Client: What is the starting design, and how does it sit? It is a nanobody against a LAGLIDADG homing endonuclease domain-containing protein from Bacillales.

Target: MKSLAECFKDLGFISDIPRYREGEKHYFYRVFVKDLSENTSLIVEGYRKMGYSTYRFSFYKATFVDKGRKINEKVYLENASPFQVLQRVRSFINYIERSS

Starting nanobody: QVQLQESGGGLVQAGGSLRLSCTVSGRTYGINIRGWFRQAAGKGREFVAAMSWNGGSTYHTDSVKGRFTISKDSAKNTMYLQMNSLKPEDTAVYYCAHRSSFGAFTGEHLYPNWGQGTQVTVSS

Consultant: Numbering runs sequentially along each chain, without an antibody scheme. CDR1 and CDR2 lie along the target's strand and loop from Ile14 to Arg21. CDR3 covers the target's Val31 to Ser41 region and Phe64. All structures and binding effects here are computed, not measured.

Client: What about G55A with G107R? Gly55 in CDR2 makes a backbone hydrogen bond to target Asp16, and Gly107 in CDR3 grazes target Glu38.

Consultant: The modelled interaction gets stronger, making this candidate the incumbent. Ala55 rests against Asp16, while Arg107 lies along Glu38 and bonds to its backbone. Either added side chain could be responsible.

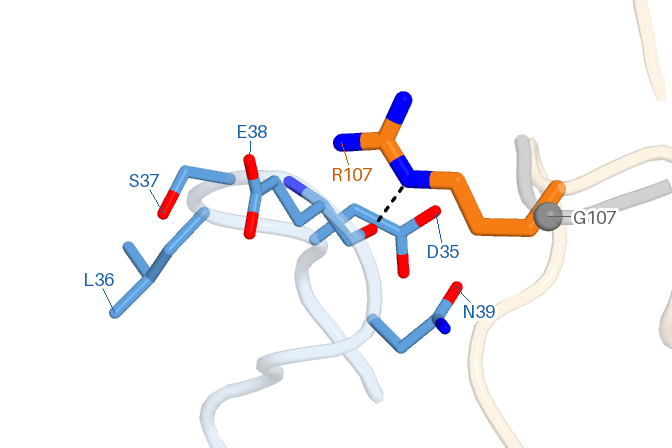
G107R near target Glu38 and Asn39, with the old side chain gray, the new one orange and target residues blue. In every panel, a dashed line is a polar contact in that particular model; the description keeps to bonds found in a majority of the models.

Client: And T106R? Thr106 in CDR3 hydrogen-bonds to target Asp35 through both backbone and side chain.

Consultant: Predicted binding stays about level, so Thr106 remains. Arginine bonds to target Ser37's backbone instead, and binder Ala104 picks up a bond to Asp35, which may compensate.

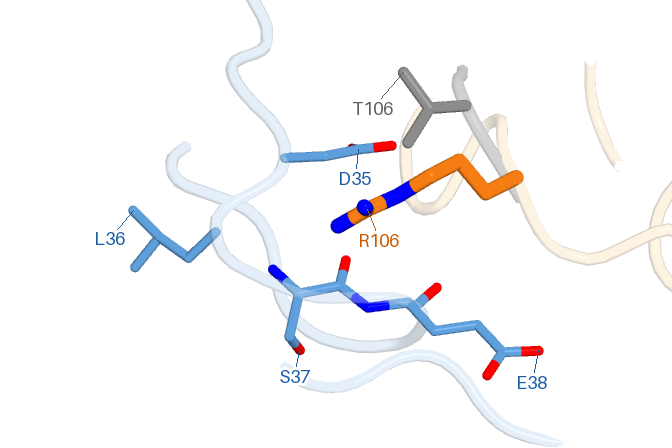
T106R near target Asp35 and Ser37.

Client: Suppose T106R joins Y29F and N54L. Besides Thr106's hold on Asp35, Tyr29 in CDR1 lies across target Arg19, Tyr20 and Arg21, and Asn54 in CDR2 touches target Ile17 and bonds to its backbone.

Consultant: The modelled interaction becomes far weaker, with no reliable placement. T106R is tolerated alone, so suspicion falls on the other edits.

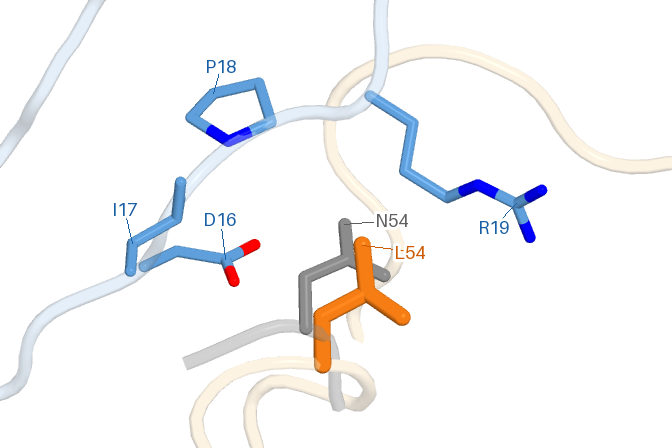
N54L beside target Asp16 and Ile17.

Client: How about A55G, A104G and F105M? Ala55 touches target Asp16. In CDR3, Ala104 skims the surface, while Phe105 nestles against target Ile14, Val33 and Asp35.

Consultant: Predicted binding falls sharply, and the arrangement is uncertain. Losing the aromatic ring or loosening the loops with glycines could each explain it.

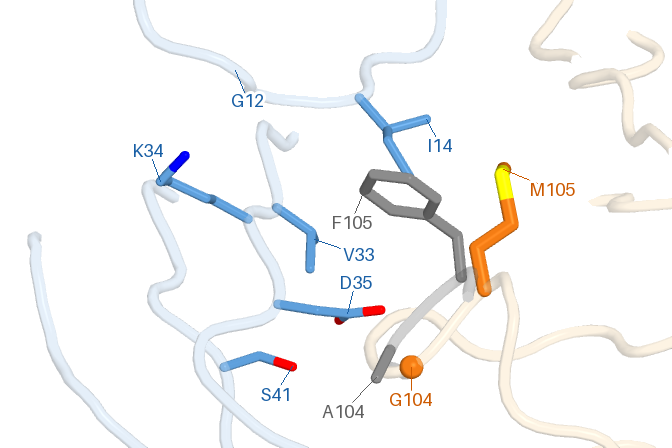
F105M and A104G near target Ile14, Val33 and Asp35.

Client: What does N54L do alone, replacing the amide that bonds to target Ile17?

Consultant: It makes the modelled interaction far weaker, leaving no dependable pose. Leucine's side chain cannot hydrogen-bond, which probably matters here. This edit could by itself account for the earlier loss with Y29F and T106R.

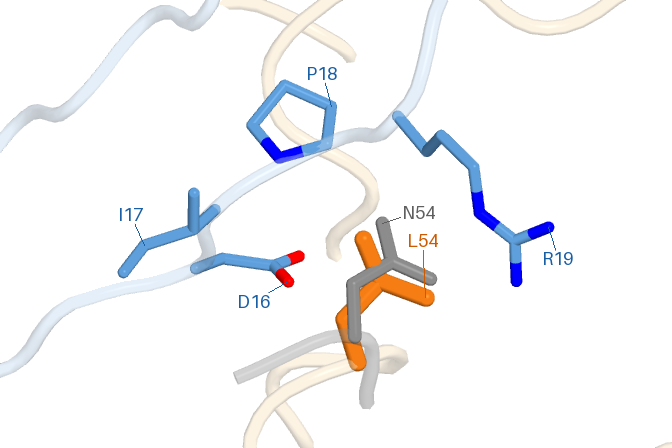
N54L near target Ile17 and Pro18.

Client: Consider Y29E, Y59P and R107K. Tyr29 covers target Arg19 to Arg21, Tyr59 in CDR2 brushes target Gly12, and Arg107 holds target Glu38.

Consultant: The predicted interaction is much weaker, with no trustworthy docking. Glutamate gives up a broad ring and proline may distort the binder's strand, but neither is isolated.

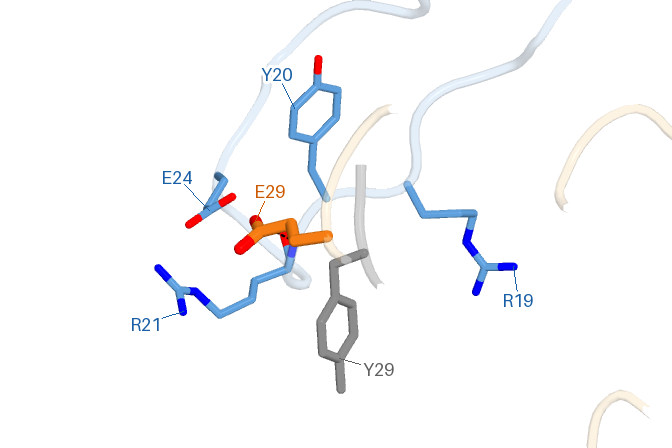
Y29E near target Arg19, Tyr20 and Arg21.

Client: What of T28N, G30I and A104Y? In CDR1, Thr28 hardly meets target Arg19, while Gly30 pairs with it backbone to backbone. Ala104 sits lightly near target Ser41.

Consultant: Again the modelled interaction weakens greatly, and no clear pose emerges. Bulk replacing the small residues at 30 or 104 may cause crowding.

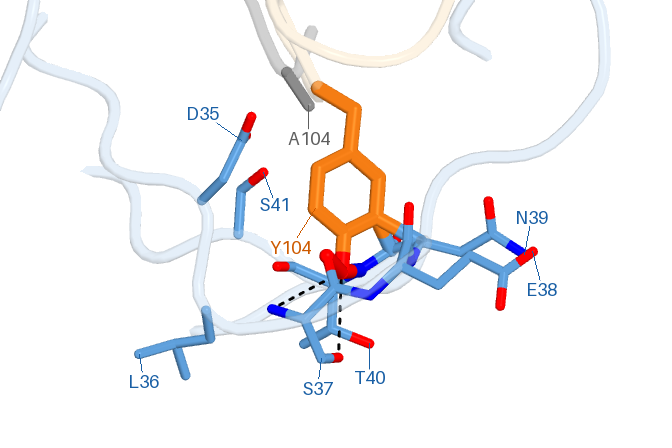
A104Y near target Asp35 to Ser41.

Client: And N54L with F102I? Asn54 bonds to target Ile17, and Phe102 in CDR3 contacts target Val31, Val33, Ile43, Glu45 and Phe64.

Consultant: Far weaker in the prediction, without a settled position. N54L does that alone, so this says little about F102I.

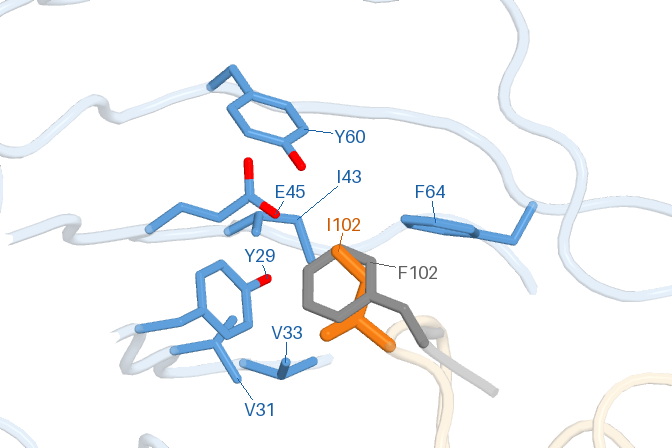
F102I near target Val31, Ile43 and Phe64.

Client: What happens with S52G? Ser52 in CDR2 touches target Ile14 and hydrogen-bonds to target Asp16 and the backbone of Ser15.

Consultant: The modelled interaction gets much stronger, and this becomes the incumbent. Gly52 makes little contact itself, but binder Asn54 and Ala55 gain backbone bonds to Asp16. Removing the side chain probably lets the loop settle better against the strand.

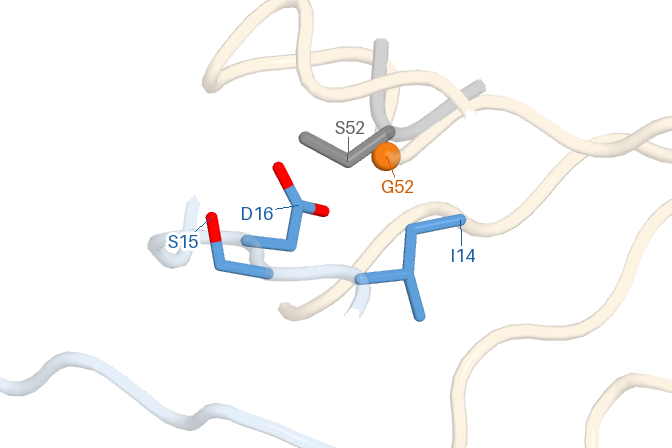
S52G beside target Ile14, Ser15 and Asp16.

Client: How do Y29F, Y59W and R107L fare? Tyr29 still spans target Arg19 to Arg21. Tyr59 now rests on target Gly12 and Ile14, and Arg107 on target Asn39.

Consultant: They leave the modelled interaction far weaker. Phe29 keeps the same partners and Leu107 touches target Glu38 and Asn39, but Trp59 makes only glancing contact, and neighbouring Thr58 loses its backbone bond to target Lys9. The larger ring may fit poorly, though the blame could be shared.

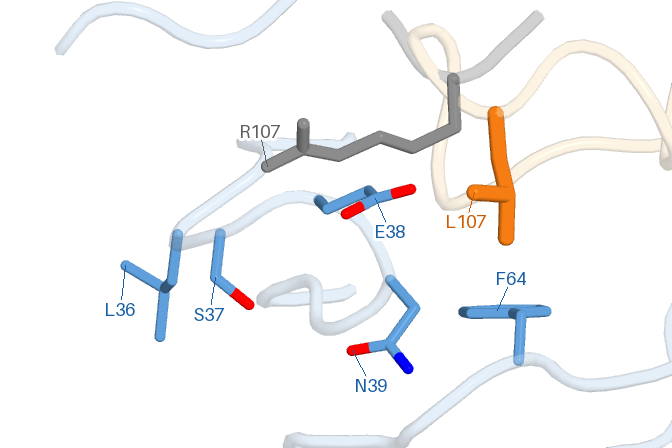
R107L near target Glu38 and Asn39.

Client: What about R107G, removing the side chain that leans on target Asn39?

Consultant: Predicted binding is essentially unchanged, and the incumbent stands. Glycine only grazes the target, while binder His109 takes up contact with Asn39. Arginine appears dispensable in this background.

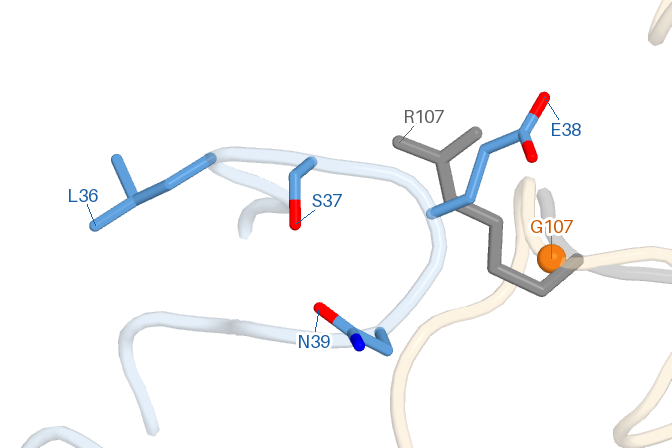
R107G near target Glu38 and Asn39.

Client: Take Y29V, S57N and F102Y. Tyr29 covers target Arg19 to Arg21, Ser57 in CDR2 bonds to target Ser15's backbone, and Phe102 sits on target Val31, Val33, Ile43 and Phe64.

Consultant: A much weaker modelled interaction results. Val29 reaches only Arg21. Asn57 keeps the backbone bond, and Tyr102 adds hydrogen bonds to target Glu45, Tyr60 and Lys70. Lost coverage at 29 is a plausible cause, and extra bonds evidently guarantee nothing.

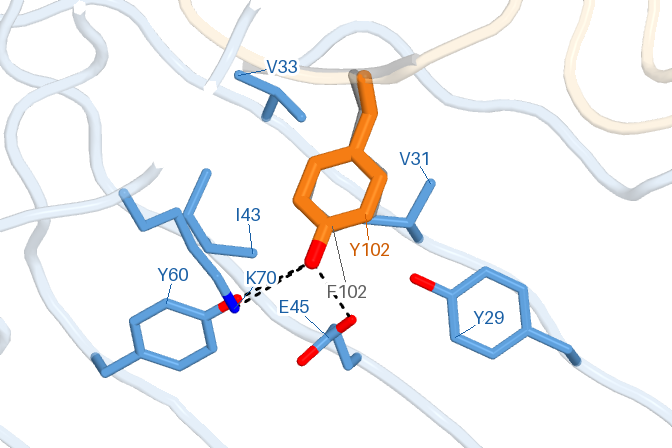
F102Y near target Glu45, Tyr60 and Lys70.

Client: And I31W with H109L? Ile31 in CDR1 fits against target Asp16, Ile17, Pro18 and Tyr29. His109 in CDR3 brushes target Asn39 and Phe64.

Consultant: The modelled interaction gets weaker. Trp31 trades target Tyr29 for Phe28 and Val31, and Leu109 finds no lasting partner. Binder Phe102 and Ala104 also lose contacts, so either edit may unsettle CDR3.

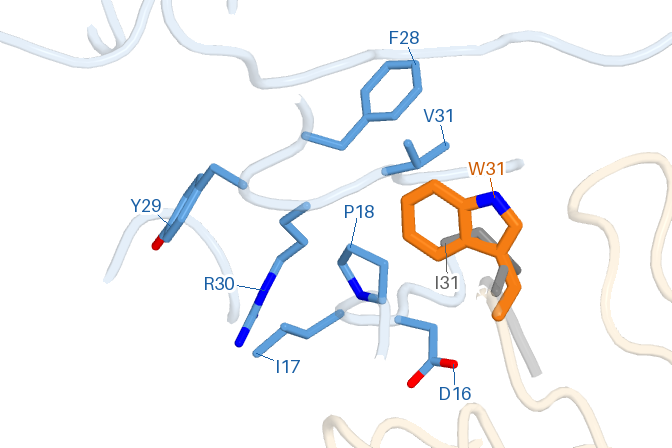
I31W among target Pro18, Phe28, Tyr29 and Val31.

Client: What does N54D do? Asn54 now bonds to target Asp16 as well as Ile17.

Consultant: It weakens the predicted interaction. Asp54 gains a salt bridge with target Arg19, but loses Ile17 and brings negative charge close to Asp16. Like leucine, it cannot donate a side-chain hydrogen bond, which suggests why asparagine suits this spot.

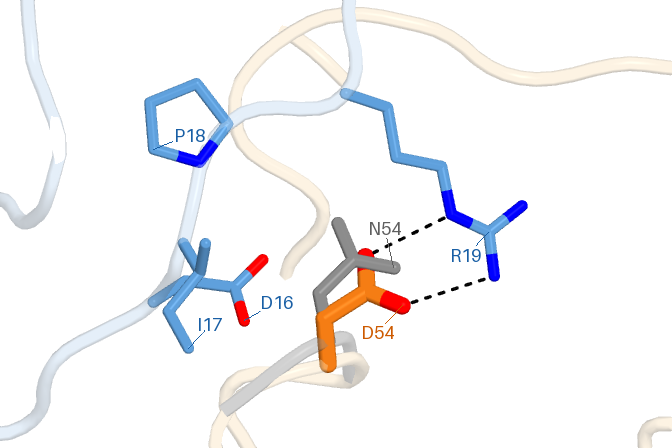
N54D near target Asp16, Ile17 and Arg19.

Client: How about G30Y and T58G? Gly30 pairs with target Arg19's backbone, and Thr58 in CDR2 hydrogen-bonds to target Lys9.

Consultant: Modelled binding drops steeply, and the placement becomes unreliable. This echoes the candidate containing G30I, hinting that position 30 has little room, but losing threonine could also matter.

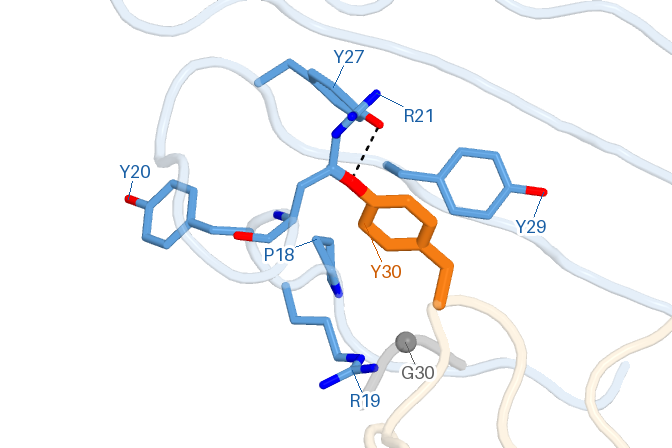
G30Y near target Pro18, Arg19 and Tyr20.

Client: What about F102I, R107G and L110Q? Phe102 occupies the target's hydrophobic patch around Val31, Arg107 touches target Asn39, and Leu110 in CDR3 lies against target Phe64.

Consultant: The modelled interaction gets stronger, giving a new incumbent. Ile102 keeps target Val31, Ile43 and Phe64, Gly107 makes scant contact, and Gln110 bonds to Phe64's backbone. Since R107G alone is neutral, the gain probably involves isoleucine's fit, glutamine's bond or both.

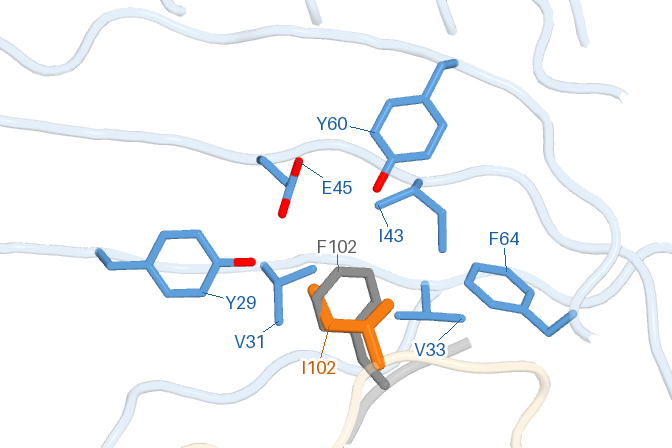
F102I against target Val31, Ile43 and Phe64.

Client: Which design is best overall?

Consultant: This incumbent, carrying S52G, G55A, F102I and L110Q, with position 107 back to glycine. Its modelled interaction is far stronger than the starting design's, and its predicted interface is confident.

Final nanobody: QVQLQESGGGLVQAGGSLRLSCTVSGRTYGINIRGWFRQAAGKGREFVAAMGWNAGSTYHTDSVKGRFTISKDSAKNTMYLQMNSLKPEDTAVYYCAHRSSIGAFTGEHQYPNWGQGTQVTVSS

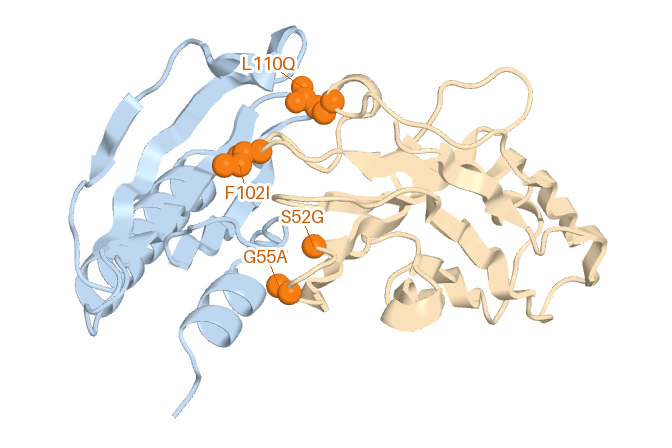
The final complex, with the target pale blue, the binder pale orange and side chains that differ from the start as orange spheres.

Client: So what does this target want from a binder?

Consultant: The predictions favor a close, hydrogen-bonded fit along target Ile14 to Arg19. The clearest evidence supports binder Gly52, which seems to make room, and Asn54, whose neutral amide bonds to target Ile17. Alongside them, Ala55 meets target Asp16, Gly30 pairs with Arg19, Ile31 lies against Pro18, and the ring of Tyr29 covers Arg19 to Arg21. Binder Ser57, Thr58 and Tyr59 extend the contact toward target Lys9.

In CDR3, they favor hydrophobic Ile102 and Phe105 over the target's Val31, Ile43, Ile14 and Val33, with polar Gln110 reaching Phe64's backbone. Positions 106 and 107 tolerate some change.

Avoid leucine or aspartate at 54. Be wary of added bulk at 30, 31, 59 and 104, or of removing the rings at 29 and 105, although those warnings rest on combined edits.